# Designing a nanobody against a MoaD family protein

The target is a MoaD family protein from Archaeoglobi: MPKVKLFANFREIAGCKELEVSASKLSEIVEKLCRMYPEMKPLFEKEGYAHFAVNGKLVFDDVELKEDDVVAIFPPVSGG

The starting nanobody, numbered sequentially along its chain rather than by an antibody scheme: EVQLVESGGGLVQPGGSLRLSCTASGMSGIYYTMGWYRQAPGNQRELAATINLVGDTNYADSVKGRFTISRDKNTVYLQMNSLKPEDTAVYYCHLGTYPGGRPREDYWGQGTQVTVSS

Co-folded model of the target and the binder:
């Protein structure tokens, strides 16, 4: 299962730094997180807010995931 | 490229029903909403109904209780019951995608005419 690392208010809402999520696409990760943690929904619907990286590389669109992929979810960084 | 294909419009008598459908192709959004907006002649385009990634729905007050939006994968449906002359409009399928770290992108169908008239 892909590992999902959560930062800032995503981490605060989930109450954990990381979790494993069964998914084959990044959009499926986001869907499952929104079901598990309804308070995350506004963060994903806020323009320009949620950032995604897969194996350390930023992604801007949906991507397929491998079982050992690492997904990071974080807000805009200061000074960015 | 993103394409939205709508169908299901037409002419119907007051009190009748129509079902619109819209299929999105070429979409790659991480998070997205789909829905229907409508535009009567001389008016601005207004929301009729939307559905988000997890199935939460939102309706204009003027259609609540009469319209039902649903989604199956990348196809969205609008069941329109108890239609009134004031529902006459062009109905546009809408897709809103939220690319990571970038502004929302909006995509529109070509529109399908709904006419409610005796």
């Amino acid at each position: 299962m892909p590992k999902v690392k959560l930062f800032a208010n995503f981490r605060e809402i989930a109450g954990c730094k990381e979790l494993e999520v069964s998914a084959s696409k990044l959009s499926e990760i986001v869907e499952k997180l929104c079901r598990m943690y309804p308070e995350m929904k506004p963060l994903f619907e806020k323009e320009g807010y949620a950032h995604f990286a897969v194996n350390g590389k930023l992604v801007f669109d949906d991507v397929e995931l491998k079982e050992d992929d690492v997904v990071a979810i974080f807000p805009p960084v200061s000074g960015g | 490229e993103v394409q939205l294909v709508e169908s299901g419009g037409g002419l119907v008598q007051p009190g009748g029903s129509l079902r619109l459908s819209c299929t999105a192709s070429g979409m790659s959004g991480i998070y997205y909403t789909m829905g229907w907006y409508r535009q009567a002649p001389g008016n601005q385009r207004e929301l009729a109904a939307t559905i988000n990634l997890v199935g939460d729905t939102n309706y204009a007050d003027s259609v609540k209780g009469r319209f039902t939006i649903s989604r199956d994968k990348n196809t969205v449906y609008l069941q329109m019951n108890s239609l009134k002359p004031e529902d006459t409009a062009v109905y546009y399928c809408h897709l809103g995608t939220y690319p990571g770290g970038r502004p929302r992108e909006d995509y529109w169908g070509q529109g399908t005419q709904v006419t409610v008239s005796s």

Every structure and outcome here is a computer prediction, and none has been measured in an experiment.

## 1. Positions 31, 53 and 54

Could Tyr31→Phe + Leu53→Ile + Val54→Leu weaken the interaction with the target? Yes, the predicted loss is large. In the starting binder, Tyr31 lies against target Val30 and Phe44 and hydrogen-bonds to Glu45, while Leu53 and Val54 cover the helix bearing target Glu31. Phenylalanine lacks tyrosine's hydroxyl, and the other substitutions shift branch points, but the variant has no reliable pose to show what matters. The starting sequence remains the working design.

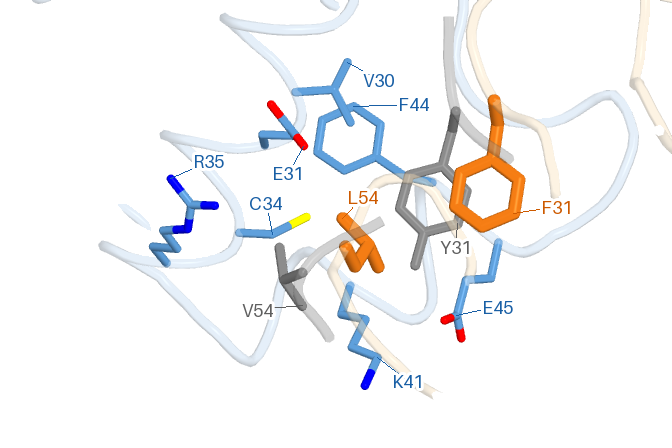
Val54→Leu and Tyr31→Phe near target Val30, Arg35 and Glu45, with old side chains gray, new ones orange and target residues blue. Here and below, any dashes link polar atoms that lie close in one sampled model; the text follows the consensus of the predictions, so the two can differ.

## 2. Positions 29 and 52

Is binding better after Gly29→Ala + Asn52→Asp? Better, yes, according to the prediction. In the binder's CDR2, Asn52 only grazed target Glu45, whereas Asp52 forms a salt bridge with target Lys41. That pairing plausibly outweighs the nearby negative charge of Glu45. Ala29 stays as peripheral as the glycine, though its contribution cannot be separated out. Both substitutions enter the working design.

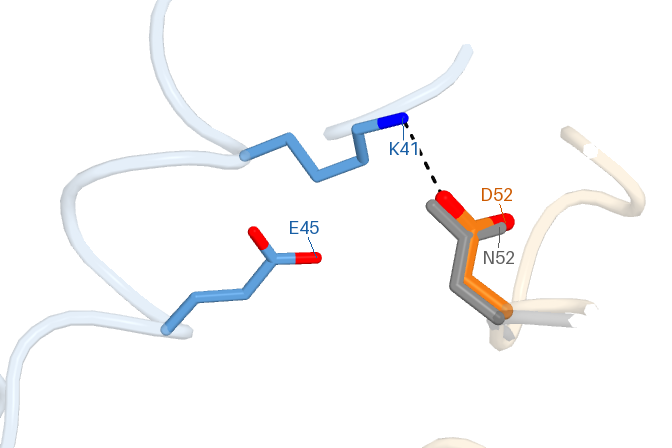
Asn52→Asp beside target Lys41 and Glu45.

## 3. Positions 53 and 100

Will Leu53→Val + Gly100→Pro let the binder engage the target more strongly? Yes, the model expects stronger binding. In CDR3, Gly100 made a backbone hydrogen bond with target Phe60. Proline gives that up and rests its ring against target Phe52 and Phe60, while the shorter Val53 draws back from target Glu31. A rigid, nonpolar ring on an aromatic patch may explain the gain. Both are carried forward.

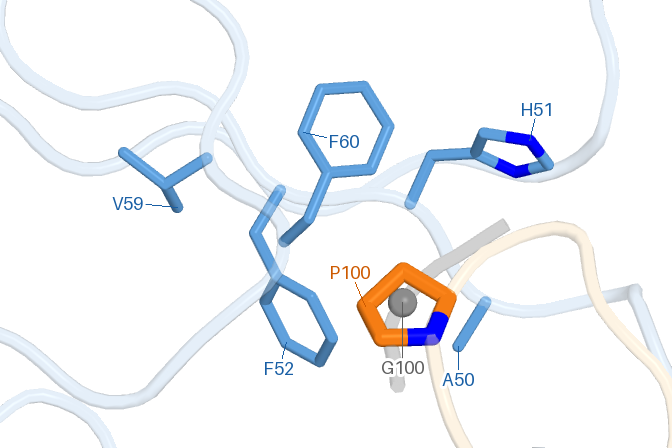
Gly100→Pro near target His51, Phe52 and Phe60.

## 4. Positions 28, 52 and 101

Is binding lost with Ser28→Ala + Asp52→Thr + Gly101→Asn? Yes, predicted binding declines sharply. Ala28 loses serine's hydrogen bond to target Asp61, and neutral Thr52 still touches target Lys41 but cannot form the salt bridge. Asn101 reaches target Phe60, and binder Arg71 pairs with target Glu31, but these gains apparently fail to cover the polar losses. The working design is unchanged.

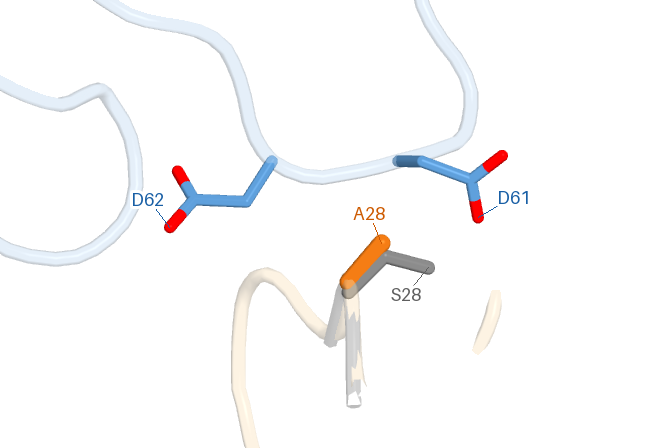
Ser28→Ala beside target Asp61 and Asp62.

## 5. Positions 30 and 98

Could Ile30→Met + Tyr98→Leu weaken the interaction? Yes, it likely weakens it a great deal, and the model cannot place the variant with confidence. The binder's Ile30 nestles among target Leu26, Val30 and Phe52, and Tyr98 leans on target Glu45. Flexible methionine may fill that hydrophobic site less snugly, or leucine may be a poor replacement for a flat ring. Neither is kept.

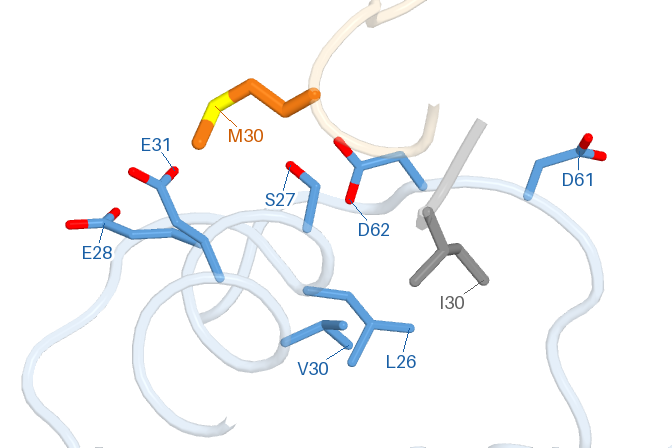
Ile30→Met overlaid on the earlier design's pose, near target Leu26, Val30 and Asp61.

## 6. Positions 30 and 54

Does Ile30→His + Val54→Ile improve binding? No, it is predicted to be much worse. His30 still meets target Leu26, Val30 and Phe52 but loses touch with Asp61 and Asp62. Ile54 extends valine's reach to target Glu31 and Lys41, yet broader contact does not save the design. A polar ring in a greasy site is a plausible cause, as is extra bulk at 54. Both are dropped.

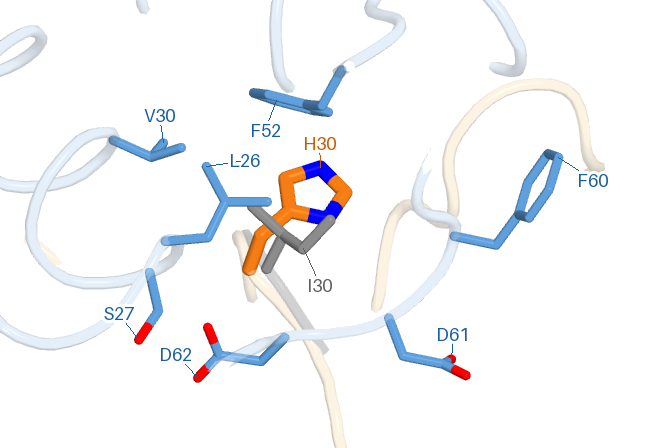
Ile30→His among target Leu26, Ser27, Val30 and Phe52.

## 7. Positions 28 and 101

Will Ser28→Asn + Gly101→Asn make the binder hold more tightly? No, the model expects a far weaker hold and finds no dependable pose. Asparagine may not reproduce Ser28's short hydrogen bond to target Asp61. Binder Gly101 only skims target Gly48, Ala50 and His51, but the loop may need its flexibility. Asn101 also appeared in design 4, which makes it a suspect. The working design stands.

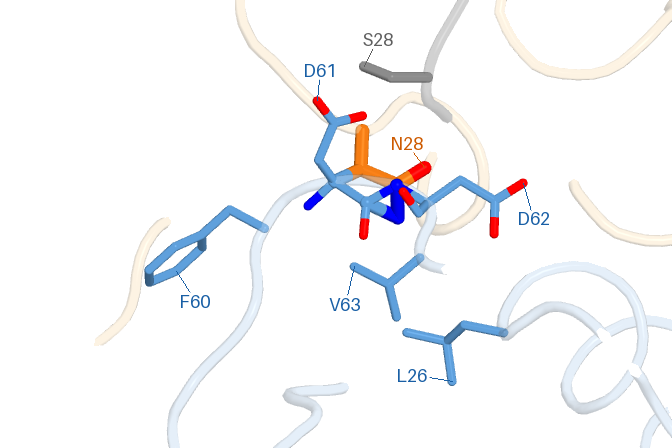
Ser28→Asn near target Phe60, Asp61 and Asp62.

## 8. Positions 98 and 103

Is binding lost with Tyr98→Phe + Pro103→Arg? No, it is preserved in the prediction. Phe98 leans on target Glu45 just as tyrosine did, suggesting that the hydroxyl is dispensable. Arg103, like the proline, only brushes target Glu47 and forms no salt bridge despite its opposite charge. With no clear gain, neither is adopted.

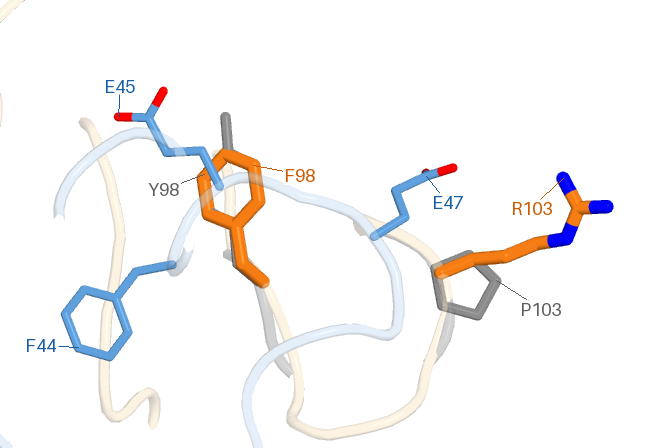
Tyr98→Phe and Pro103→Arg near target Phe44, Glu45 and Glu47.

## 9. Positions 31 and 100

Could Tyr31→Gln + Pro100→Phe weaken the interaction? Yes, the computed drop is steep, and no trustworthy pose emerges. Glutamine puts a polar amide where Tyr31 covered target Val30 and Phe44. Phenylalanine might seem to suit target Phe52 and Phe60, but it is bulkier than proline and releases the backbone's restraint. Either could be responsible, and both are discarded.

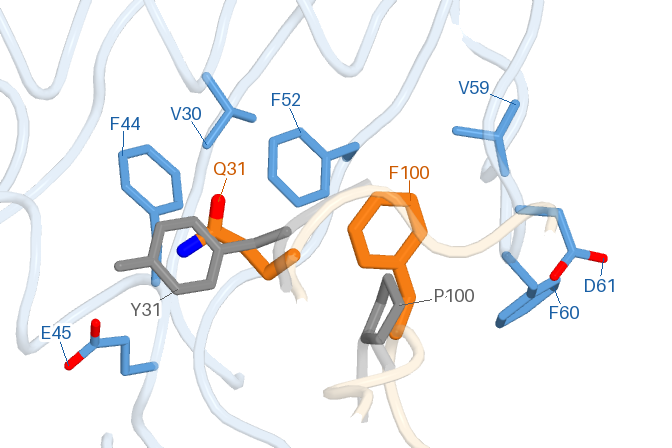
Pro100→Phe and Tyr31→Gln near target Val30, Phe44, Phe52 and Phe60.

## 10. Positions 98, 100 and 104

Is binding better after Tyr98→Lys + Pro100→Met + Arg104→Ile? No, the prediction is far worse, with the binder's placement uncertain. Lys98 could in principle pair with target Glu45, but it costs the aromatic ring. Met100 sacrifices proline's rigidity, and Ile104 removes a positive side chain that lay along target Glu47. These CDR3 changes cannot be disentangled, and none is retained.

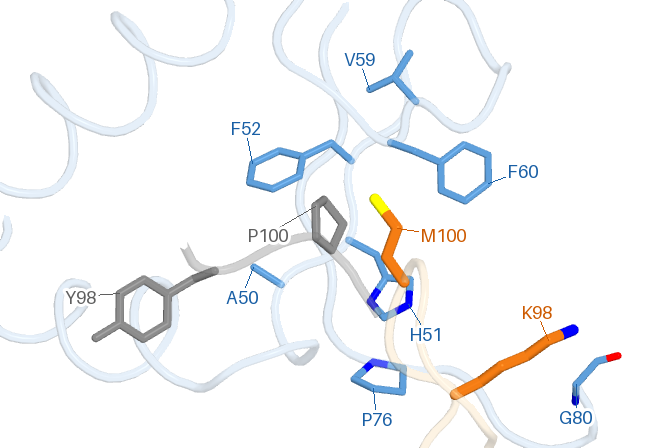
Pro100→Met and Tyr98→Lys, with target Ala50, His51, Phe52 and Phe60.

## 11. Positions 52, 54 and 103

Will Asp52→Ala + Val54→His + Pro103→Ala strengthen the binder's grip? No, it should be much weaker, and the model settles on no convincing pose. Alanine cannot keep the salt bridge to target Lys41, and histidine brings a larger ring to where valine met target Cys34 and Arg35. Binder position 103 hardly contacts the target and accepted arginine, so the CDR2 substitutions are likelier causes. Nothing is carried forward.

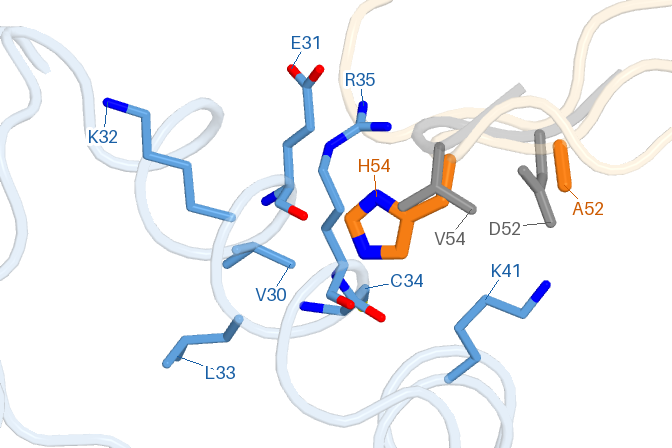
Val54→His and Asp52→Ala overlaid on the earlier design's pose, near target Cys34, Arg35 and Lys41.

## 12. Positions 102 and 103

Does Arg102→Gln + Pro103→Arg cost any binding? No, predicted binding stays about level. Binder residue 102 hydrogen-bonds to target Gly48 through its backbone, which glutamine can do as well as arginine. Arg103 now rests against target Glu47, without a clear benefit. This stretch seems fairly forgiving, and the working design stays as it is.

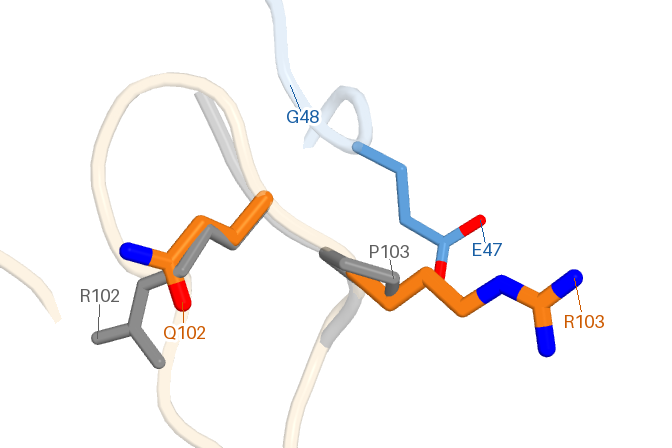
Arg102→Gln and Pro103→Arg beside target Glu47 and Gly48.

## 13. Positions 28, 31 and 54

Could Ser28→Thr + Tyr31→Ile + Val54→Gly weaken the interaction? Unlikely; the model says it should strengthen it. Thr28 keeps a hydroxyl and the hydrogen bond to target Asp61. Ile31 gives up tyrosine's bond to target Glu45 but adds Phe52 to its contacts with Val30 and Phe44. Gly54 leaves target Cys34 while keeping its backbone bond to Arg35.

Meanwhile, binder Ile30 trades target Val30 for Phe60, and binder Val53 settles against target Lys41 and Glu45. Smaller side chains may let the loops seat better, though no single substitution can claim the credit. All three join the working design.

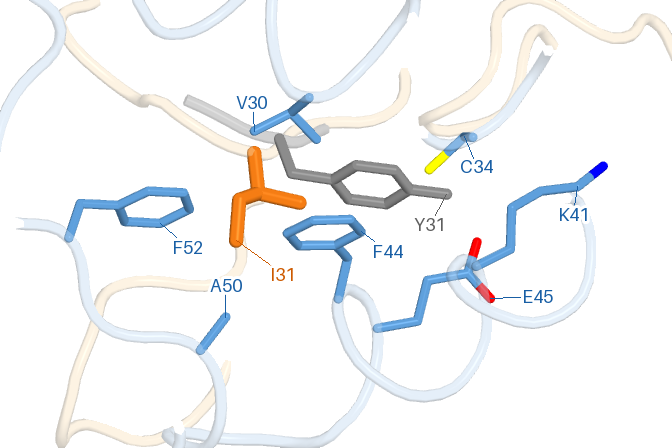
Tyr31→Ile among target Val30, Phe44, Glu45 and Phe52.

## 14. Positions 30 and 55

Does binding improve with Ile30→Gln + Gly55→Pro? No, it is expected to be far worse, and the pose is unresolved. Glutamine brings a polar group to isoleucine's place against target Leu26, Phe52 and Phe60. Gly55 only grazes target Glu31 and Arg35, but proline could distort CDR2 beside the backbone bond made by binder Gly54. Both are set aside.

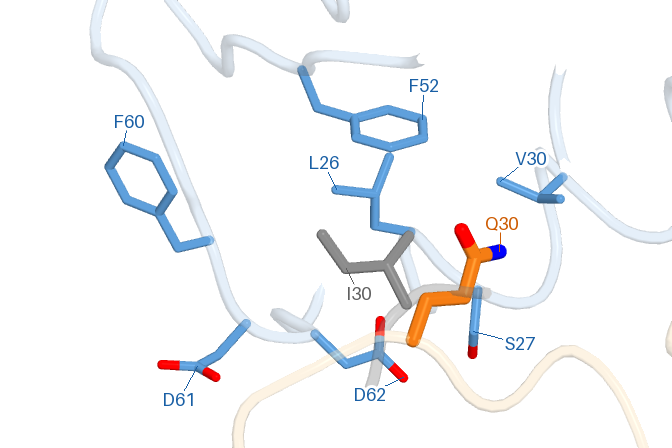
Ile30→Gln overlaid on the earlier design's pose, near target Leu26, Phe52 and Phe60.

## 15. Positions 30, 98 and 104

Will Ile30→Val + Tyr98→Trp + Arg104→Tyr let the binder engage more strongly? No, far less strongly in the prediction, which yields no reliable complex. Valine may underfill the site by target Leu26 and Phe52, tryptophan may be too large beside target Glu45, and tyrosine removes the positive charge next to target Glu47. The cause stays open, and the working design is unchanged.

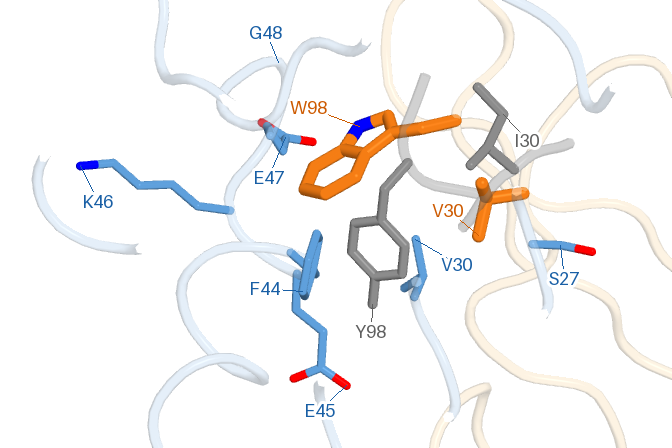
Ile30→Val and Tyr98→Trp overlaid on the earlier design's pose, near target Val30, Phe44 and Glu45.

## 16. Positions 31 and 54

Is binding lost with Ile31→Leu + Gly54→Glu? Yes, the modelled decline is large. Leu31 keeps target Phe44 but loses Val30 and Phe52. Glu54 touches target Cys34 and gains a salt bridge with Lys41, yet loses the backbone bond to Arg35, and binder Val53 lifts off target Lys41 and Glu45. The new charge pair apparently cannot make up for a poorer fit. Neither substitution is kept.

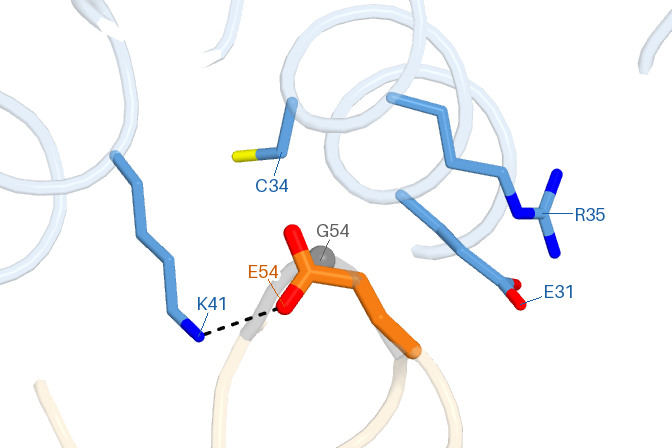
Gly54→Glu near target Cys34, Arg35 and Lys41.

## 17. Positions 30 and 103

Could Ile30→Pro + Pro103→Ile weaken the interaction? Yes, it likely weakens it severely, leaving no credible pose. Proline would constrain CDR1 and reach less far toward target Leu26, Phe52 and Phe60. Binder Pro103 only skims target Glu47, so position 30 is the stronger suspect, although a change in CDR3 shape is also possible. The working design keeps its residues.

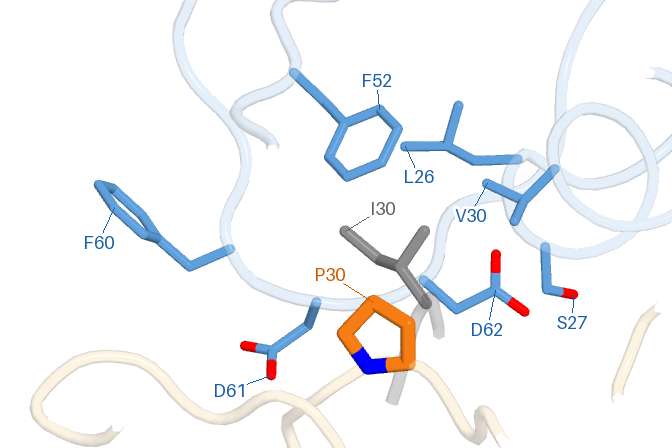
Ile30→Pro overlaid on the earlier design's pose, near target Leu26, Phe52 and Phe60.

## 18. Positions 30, 53 and 101

Is binding better after Ile30→Leu + Val53→Asn + Gly101→His? No, it is computed to be much worse, and the binder cannot be placed reliably. Leucine keeps Ile30's size but changes its shape. Asparagine puts a polar group where Val53 lay against target Lys41 and Glu45, and histidine may disturb Gly101's backbone bond to target Gly48. None is adopted.

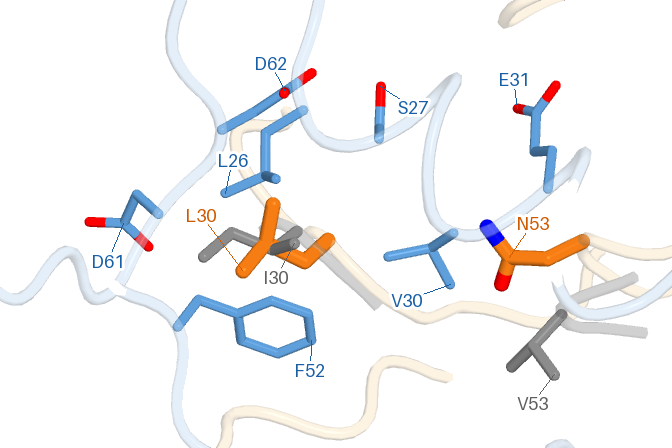
Ile30→Leu and Val53→Asn near target Leu26, Val30, Glu31 and Phe52.

## What this target wants

The best overall is design 13, with a confidently modelled interface and far better predicted binding than the start: EVQLVESGGGLVQPGGSLRLSCTASGMTAIIYTMGWYRQAPGNQRELAATIDVGGDTNYADSVKGRFTISRDKNTVYLQMNSLKPEDTAVYYCHLGTYPPGRPREDYWGQGTQVTVSS

It carries Ser28→Thr + Gly29→Ala + Tyr31→Ile + Asn52→Asp + Leu53→Val + Val54→Gly + Gly100→Pro.

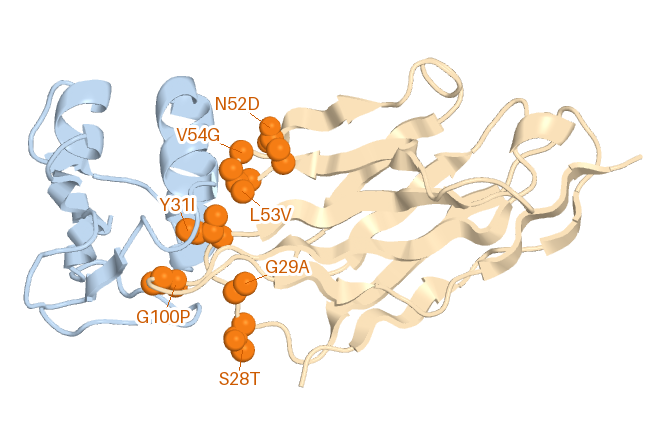
The final complex, with the target pale blue, the binder pale orange and side chains that differ from the start as orange spheres.

Because substitutions always came in groups, preferences at individual positions are inferences. The predictions favor compact, nonpolar side chains on the target's hydrophobic patch of Leu26, Val30, Phe44, Phe52 and Phe60. The binder covers it with Ile30, Ile31 and Pro100. Shape seems to matter as much as greasiness, since every design that replaces Ile30 fares far worse, even with leucine or valine.

Around that patch, the predictions favor a small hydroxyl side chain at binder position 28 for target Asp61, and aspartate at 52, which joins binder Asp56 in pairing with target Lys41. Binder framework residue Arg71 pairs with target Glu31. Small residues suit binder positions 53 and 54, with Val53 against target Lys41 and Glu45 and Gly54 bonding to target Arg35 through its backbone.

In CDR3, they favor tyrosine or phenylalanine at 98 against target Glu45, glycine at 101 by target Gly48, and arginine at 104 along target Glu47. Positions 102 and 103 allow some variation.

The changes to avoid, on these predictions, are polar side chains at binder positions 30 and 31, extra bulk at 54, 100 or 101, and loss of the charge at 52. An added contact or salt bridge is unlikely to pay if it disturbs the fit on the hydrophobic patch.